# Mutating a minibinder against a LuxR-family regulator

The target is a LuxR-family transcriptional regulator from Roseobacteraceae.

Target sequence: MSESAPVDAEIFDRIAPSGYYIALRLRFHACVAVVNTLPAEWIDLYTGTGMLFVDPANRWANTEIGAIRWSDIELEDPSGVLEQARRHGLRFGLTIAIADRAGRPERSIAQLCRPDREFSDDEILVLEAELRRRHDALAPPTNITPAEIEVLALVRAGLRQKEIAWRLGVSEGAIKQRLRNARHKLGAANAAQATSIAASFNLI

Starting binder: SRERQLRTVERLIDRYRRDFDVERVDFPPPPGSRAAEQLVYRVFSRESGELGFVVIAFIFIDGDGNASLSLFMRLFAPREFR

A model of the two together, with the target as the first chain:
């Protein structure tokens, strides 16, 4: 079970009881958060046979914006990915893809499944709104300065504060202040957590 | 096992190394992620040097020590990559 932030899982669990896969803020080098509650046997088959590359729902999520029921996808499925999903209890599926409102290259996607019927229009609206809410909640902080990003990147690279100060031509006190400000802005308890949070937002 | 999942990713990616330049980039999992590992593979056209797609692999370890793999892909130039 890969649940985190349990307040968010209840809506998806209720509407998509066969499981779901959610990737928030996909980018060149990472995404900010991933939740995957699909059946383990299906995940093993999907990954072990390379279905990622021939899955029409995945291609739709990469090229379109909005929501589509798997039964409405017009893309070819020559490897029968969606039929195999049905055999594993994923009888009715929904794909959602949203773009960033501020124009950043990140998008968020969801693949959601239920065993009993198609998702209704009202259910699609609820799921899409919740995915949008989570996407927007993970937007990078806007108040982090370039100087603070620079110091965080050098900390991530393993440089000590004295080395950073020398490289940047500033005092150690200035480095400490930039790290303190960055930690505060990111809500981090220490520099290691600050670099991890910044990396998760693709700031470094 | 974790090792089996890593071999699965590498086998799938090796298919692209024949025709494309592939770069592995190591990133830590996001702070809110339950993944133990994140592996990123950037796949480039040799002809143009442009990024075609990215494969991101997450490895999760459950409470019993069992490893599972989740993959996803982001396309950037889909007409050049089939």
């Amino acid at each position: 079970m890969s649940e985190s932030a349990p307040v968010d899982a209840e809506i998806f669990d209720r509407i998509a009881p066969s499981g779901y896969y959610i990737a928030l803020r996909l980018r060149f080098h990472a995404c900010v958060a991933v939740v995957n509650t699909l059946p383990a046997e299906w995940i093993d088959l999907y990954t072990g046979t390379g279905m990622l590359f021939v899955d029409p729902a995945n291609r739709w999520a990469n090229t379109e914006i909005g929501a589509i029921r798997w039964s409405d996808i017009e893309l070819e499925d020559p490897s029968g990915v969606l039929e195999q999903a049905r055999r594993h209890g994923l009888r009715f599926g929904l794909t959602i893809a949203i773009a960033d409102r501020a124009g950043r290259p990140e998008r968020s996607i969801a693949q959601l499944c239920r065993p009993d019927r198609e998702f209704s229009d009202d259910e699609i609206l609820v799921l899409e709104a919740e995915l949008r809410r989570r996407h927007d909640a993970l937007a990078p902080p806007t108040n982090i300065t370039p100087a603070e990003i620079e110091v965080l990147a050098l900390v991530r690279a393993g440089l000590r504060q004295k080395e950073i100060a020398w490289r940047l031509g500033v005092s150690e006190g200035a480095i400490k202040q930039r790290l303190r400000n960055a930690r505060h802005k990111l809500g981090a308890a220490n520099a290691a957590q600050a670099t991890s949070i910044a990396a998760s937002f693709n700031l470094i | 096992s974790r090792e089996r999942q890593l071999r699965t990713v590498e086998r799938l990616i090796d298919r692209y190394r024949r025709d494309f330049d592939v770069e592995r980039v190591d990133f830590p999992p996001p702070p809110g992620s339950r993944a133990a590992e994140q592996l990123v593979y950037r796949v480039f056209s040799r002809e143009s040097g442009e990024l075609g797609f990215v494969v991101i692999a997450f490895i999760f370890i459950d409470g019993d020590g069992n490893a599972s793999l989740s993959l996803f892909m982001r396309l950037f130039a889909p007409r050049e990559f089939r």

All structures and binding outcomes here are predicted by computation, not measured in a laboratory.

## Round 1

Q: The binder's loop residue Arg79 has no steady target contact. True or false: R79V would favor binding.

A: True, as predicted, and R79V enters the working design. Val79 grazes target Arg59, while binder Phe81 gains contact with target Phe53. Removing a positive charge near Arg59 may help.

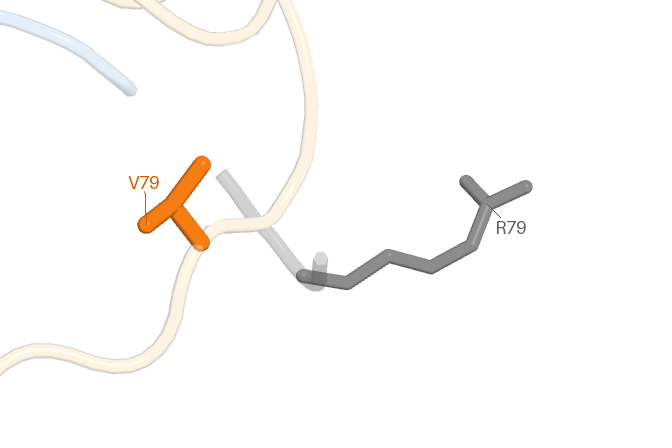
R79V, with the old binder overlaid on the new pose: old side chain gray, new orange, and no target residues (blue elsewhere) near enough to draw. Here and below, any dashes link polar atoms that lie close in one sampled model; some don't hold up in repeat predictions, and the text doesn't count them.

## Round 2

Q: Binder Phe58, on strand 3, rests against target Cys31 and Val34. What does F58Q do to affinity?

A: It sharply lowers predicted affinity and is set aside. No reliable pose emerges, so contacts cannot explain why this sequence tolerates the swap so poorly.

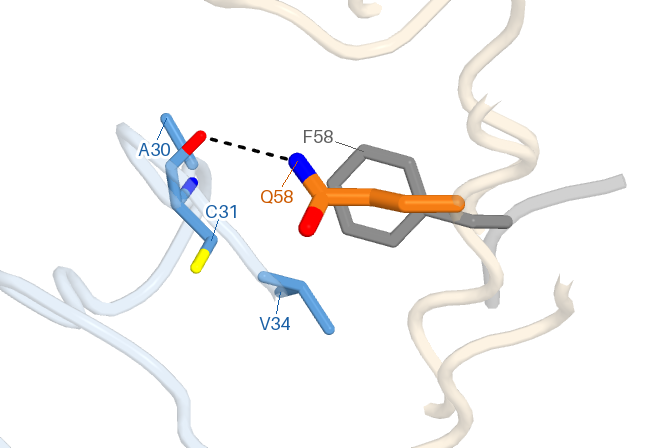
F58Q with target Ala30, Cys31 and Val34.

## Round 3

Q: In the binder's helix, Leu12 touches target Gly50 and Tyr16 touches target Phe53, as does binder loop residue Phe81. In what direction, if any, would L12V/Y16L/F81L move binding?

A: Downward, in the prediction, so the working design stands. The pose shifts: Val12 and Leu16 meet target Phe53, while Leu81 lies against target Phe28. The rearrangement may be costly, but this round cannot single out a mutation.

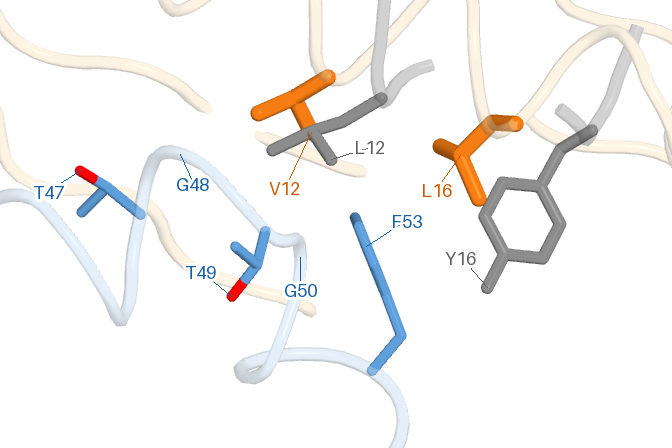
L12V/Y16L with target Thr47, Gly48, Thr49, Gly50 and Phe53.

## Round 4

Q: Binder Tyr16 leans on target Phe53. Does binding go down after Y16L alone?

A: No, predicted binding stays about level, and the mutation is not kept. Leu16 still reaches Phe53, suggesting that this contact does not require an aromatic partner.

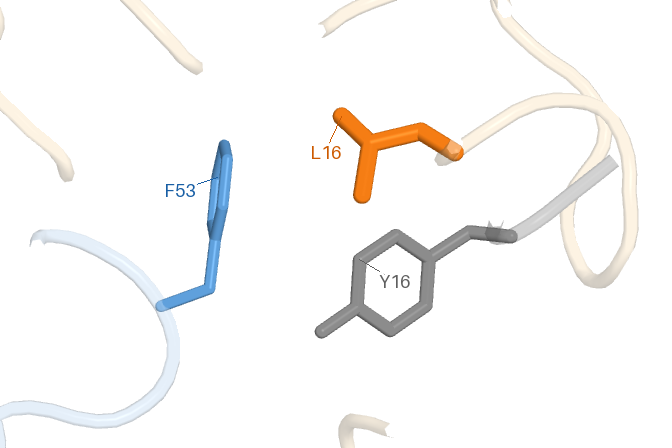
Y16L with target Phe53.

## Round 5

Q: Binder Tyr16 contacts target Phe53, binder Phe58 covers target Cys31 and Val34, and binder Ser70, on strand 4, brushes target Asn36. How does Y16L/F58Q/S70T change affinity?

A: It is expected to raise it greatly, and all three join the working design. Leu16 keeps its partner, Gln58 hydrogen-bonds to the Cys31 backbone, and Thr70 lightly touches target Tyr21 and Val34. Binder Gln38 also gains a hydrogen bond to the target's His29 backbone.

F58Q alone fares badly, so its effect depends on context. Perhaps threonine, which favors strands, steadies the sheet and positions Gln58, but S70T is not tested alone.

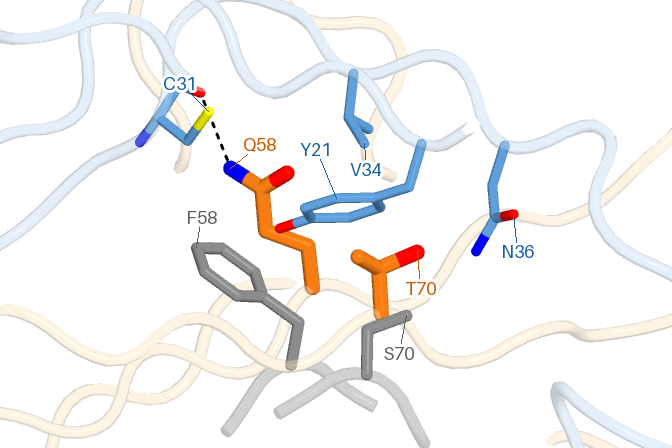
F58Q/S70T with target Tyr21, Cys31, Val34 and Asn36.

## Round 6

Q: Binder Arg74, on strand 4, lies against target Arg27, Phe28 and Arg107 and hydrogen-bonds to the target's Pro105 backbone. In the binder's tail, Phe76 touches that same Phe28, while Arg82 has no steady partner. True or false: R74K/F76M/R82E would favor binding.

A: False; modelled binding weakens, and the set is dropped. Lys74 touches target Leu26, Arg27 and Phe28 but loses the Pro105 bond, one possible cause. Met76 retains Phe28, and Glu82 remains unengaged.

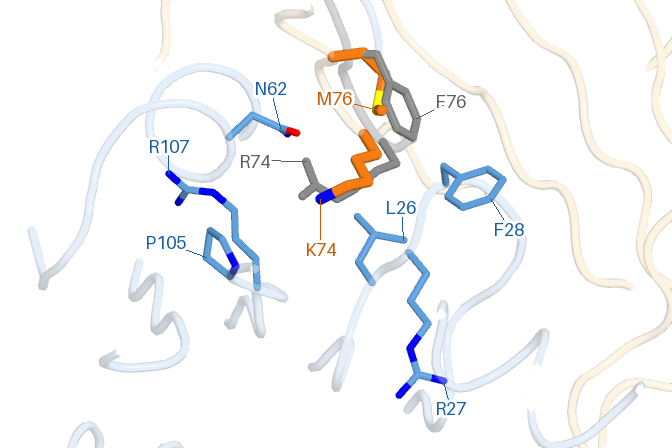
R74K/F76M with target Leu26, Arg27, Phe28, Asn62, Pro105 and Arg107.

## Round 7

Q: Pro30, in a binder loop, sits against target Ala30. What does P30V do to affinity?

A: It greatly lowers computed affinity, so proline stays. Val30 only skims target Ala30 and Ser200, and binder Gln58 loses its hydrogen bond. Proline's rigid ring may hold the loop in a shape that supports neighboring contacts.

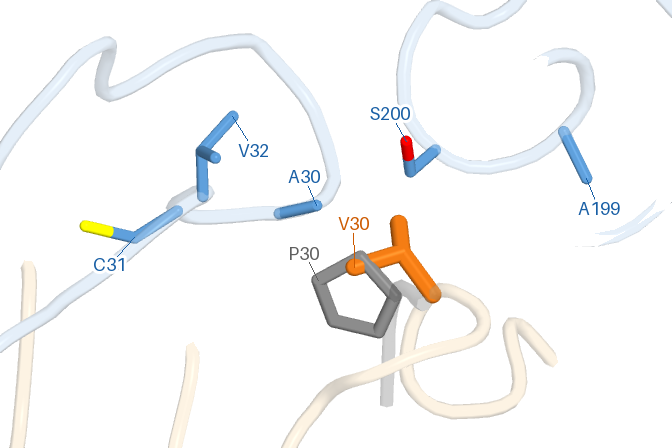
P30V with target Ala30, Cys31, Val32, Ala199 and Ser200.

## Round 8

Q: On binder strand 4, Thr70 grazes target Tyr21 and Val34, Met73 contacts target Leu52, Phe53 and Asn62, and Arg74 engages the target's Phe28 and Pro105 loops. Which way, if any, would T70M/M73F/R74G move binding?

A: Steeply downward, by prediction, and the set is discarded. There is no dependable pose to interpret. Glycine could loosen the strand and the larger side chains could crowd it, but their effects cannot be separated.

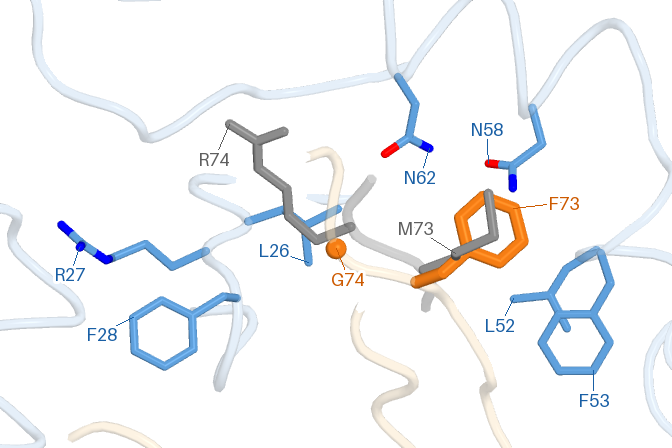
M73F/R74G, overlaid on the earlier pose, with target Leu26, Arg27, Phe28, Leu52, Phe53, Asn58 and Asn62.

## Round 9

Q: On binder strand 3, Val54 brushes target Phe28 and Ile56 contacts target His29 and Ala30; binder Phe76 also meets Phe28. Does binding fall after V54I/I56F/F76L?

A: Yes, predicted binding falls, and none is kept. Ile54 and Leu76 both contact Phe28, while Phe56 spreads over target Leu26, Ala30 and Cys31. Binder Gln58 loses its Cys31 bond, possibly displaced by the larger ring.

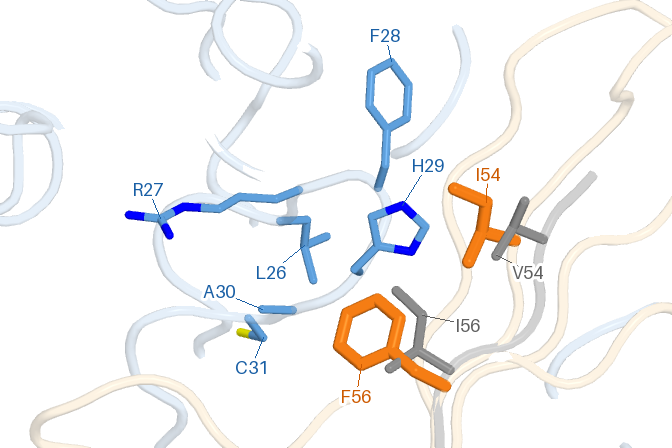
V54I/I56F with target Leu26 through Cys31.

## Round 10

Q: Binder Met73 nestles against target Leu52 and Phe53, binder Arg74 bonds to target Pro105, and binder Arg82 lacks a steady contact. How does M73L/R74Q/R82Q change affinity?

A: It is expected to lower it severely, leaving the working design unchanged. No trustworthy pose results. The two strand mutations seem likelier causes than R82Q because they alter interface residues.

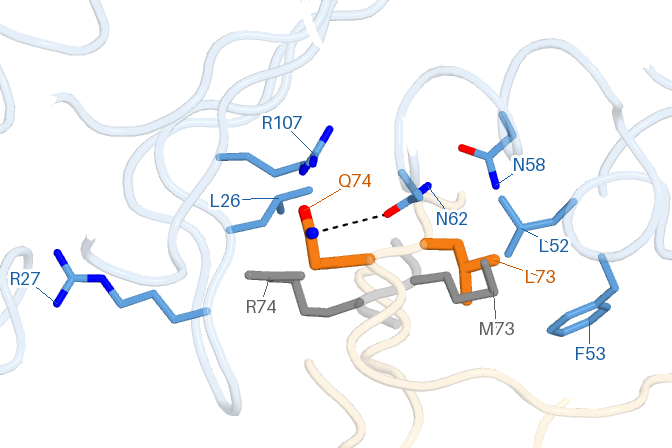
M73L/R74Q with target Leu26, Arg27, Leu52, Phe53, Asn58, Asn62 and Arg107.

## Round 11

Q: Binder Arg74 bonds to target Pro105 while lying near target Arg107, another positive charge. True or false: R74E would favor binding.

A: False; predicted binding is far weaker, so arginine stays. Glu74 touches target Arg27 and bonds to the target's Phe28 backbone, but loses Pro105 and forms no salt bridge with Arg107. Arginine's reach and hydrogen-bond donors apparently outweigh any repulsion.

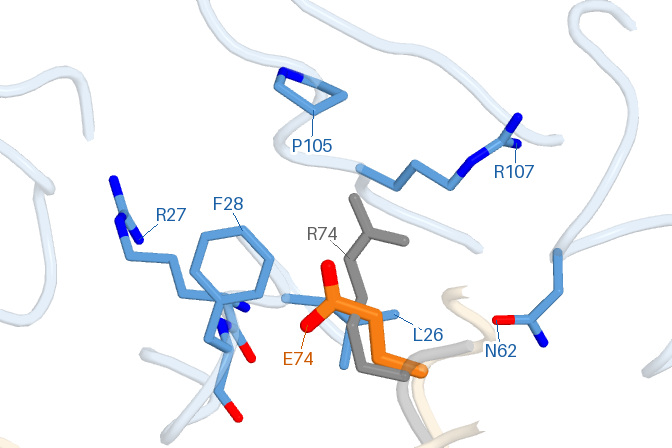
R74E with target Leu26, Arg27, Phe28, Asn62, Pro105 and Arg107.

## Round 12

Q: The binder's loop residue Gly32 just reaches target Val32. What does G32W do to affinity?

A: It lowers modelled affinity substantially and is rejected. Trp32 presses on target Val32 and Ser200, but binder Val40, Ile56 and Phe72 each lose a contact. The added bulk, or the loss of glycine's backbone freedom, may unseat the sheet.

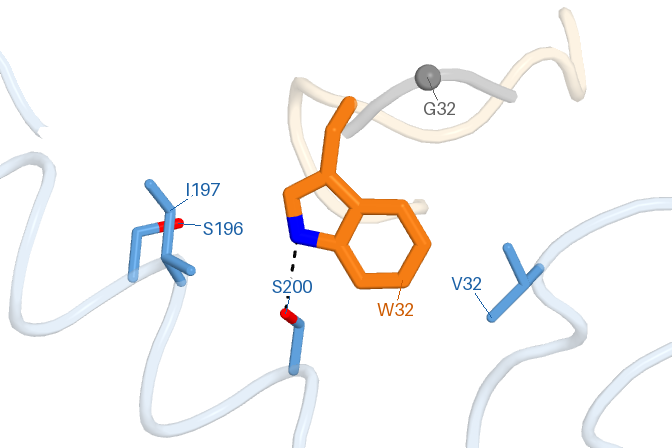
G32W with target Val32, Ser196, Ile197 and Ser200.

## Round 13

Q: Binder Leu75, on strand 4, touches target Asn62 and makes a backbone hydrogen bond to it. In what direction, if any, would L75V move binding?

A: Predicted binding stays roughly put, and leucine is retained. Val75 preserves both interactions, plausibly because a backbone bond depends little on the side chain.

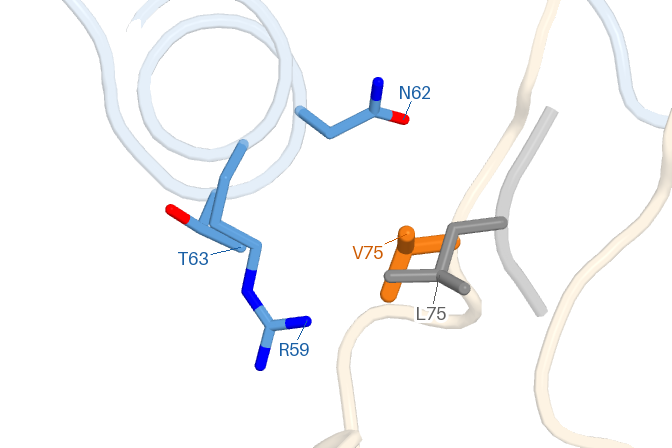
L75V with target Arg59, Asn62 and Thr63.

## Round 14

Q: Binder Ile56 rests on target His29 and Ala30. Does binding go down after I56N?

A: Yes, computed binding declines, so isoleucine stays. Asn56 bonds to the His29 backbone, but binder Val40, Phe60 and Phe72 each lose a contact. The new bond seemingly cannot repay the lost nonpolar packing.

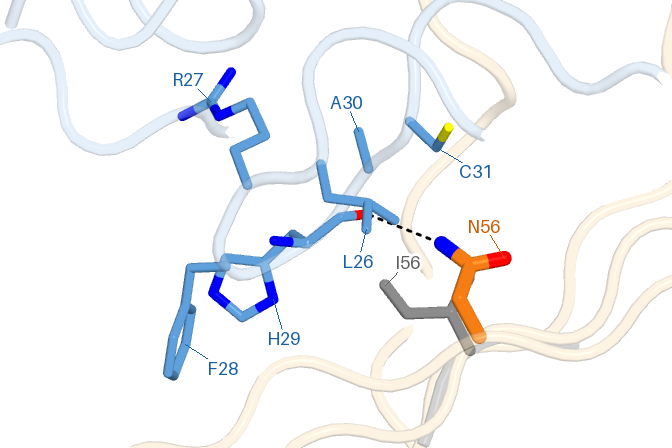
I56N with target Leu26 through Cys31.

## Round 15

Q: Binder loop residue Pro31 touches target Ile197, and binder Ile56 touches target His29 and Ala30. On binder strand 4, Phe72 fits among target Tyr21, Ala23, Leu26, Cys31 and Val34. How does P31F/I56E/F72W change affinity?

A: A large drop is predicted, and the set is discarded. Phe31 moves to target Gly187 and Ala189, Glu56 keeps only Ala30, and Trp72 loses Tyr21 and Ala23. Binder Gln38 and Gln58 lose their hydrogen bonds. Bulk and charge may together spoil a close fit.

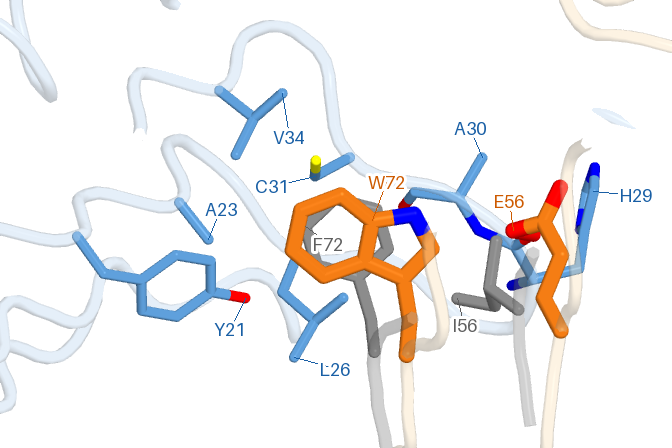
I56E/F72W with target Tyr21, Ala23, Leu26, His29, Ala30, Cys31 and Val34.

## Round 16

Q: Binder Gln58 hydrogen-bonds to the target's Cys31 backbone. True or false: Q58L would favor binding.

A: False; it is predicted to disfavor binding, so glutamine stays. Leu58 merely grazes target Val34. Its side chain cannot hydrogen-bond, which likely matters in this working design.

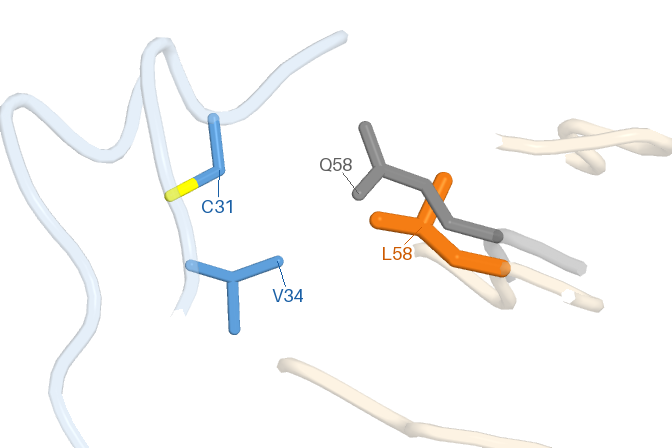
Q58L with target Cys31 and Val34.

## Round 17

Q: Binder Arg74 spans the target's Phe28 and Pro105 loops. What does R74K alone do to affinity?

A: It lowers predicted affinity and is not kept. Lys74 bonds to the target's Leu26 backbone and still touches target Arg27 and Phe28, but loses Pro105 and Arg107. Positive charge alone appears insufficient without arginine's broad guanidinium group.

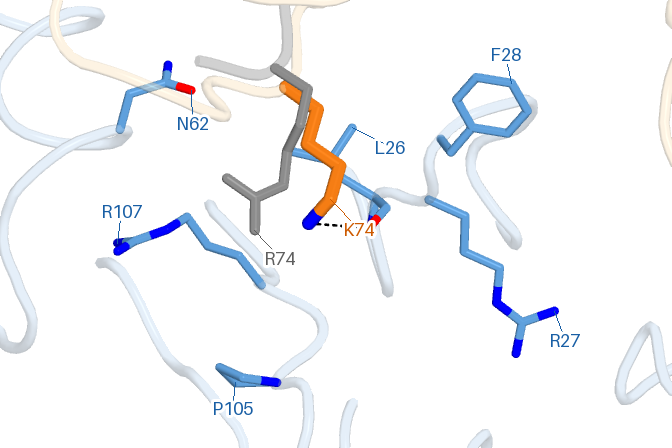
R74K with target Leu26, Arg27, Phe28, Asn62, Pro105 and Arg107.

## Round 18

Q: Leu12, in the binder's helix, contacts target Gly50. Which way, if any, would L12V alone move binding?

A: Upward, by prediction, and it joins the working design. Val12 meets target Phe53, whose ring may offer better packing than glycine. This points to F81L, or the different sequence context, as the trouble in round 3.

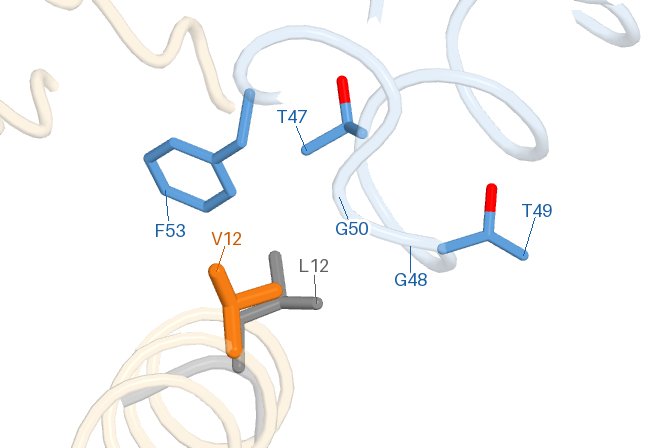
L12V with target Thr47, Gly48, Thr49, Gly50 and Phe53.

## What this target wants

The best design carries L12V/Y16L/F58Q/S70T/R79V and is predicted to bind far better than the start, with a confidently modelled interface.

Final binder: SRERQLRTVERVIDRLRRDFDVERVDFPPPPGSRAAEQLVYRVFSRESGELGFVVIAQIFIDGDGNASLTLFMRLFAPVEFR

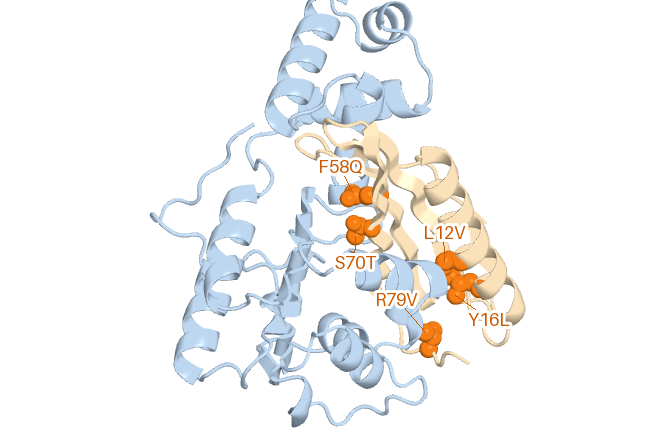
The final complex, target pale blue and binder pale orange, with side chains changed from the start as orange spheres.

The predictions favor nonpolar cover for two target rings: binder Val12, Leu16, Met73 and Phe81 around target Phe53, and binder Val54 and Phe76 against target Phe28. Binder Ile56 and Phe72 add close hydrophobic packing, and valine is preferred to arginine at binder position 79, near target Arg59.

They also favor side chains that hydrogen-bond to the target's loop backbones: arginine at binder position 74 and, when accompanied by Y16L/S70T, glutamine at 58.

Binder positions 16 and 75 tolerate the smaller nonpolar residues tried. The predictions argue against replacing binder Arg74 or Pro30, putting tryptophan in place of binder Gly32, or trading binder Ile56 for a polar residue.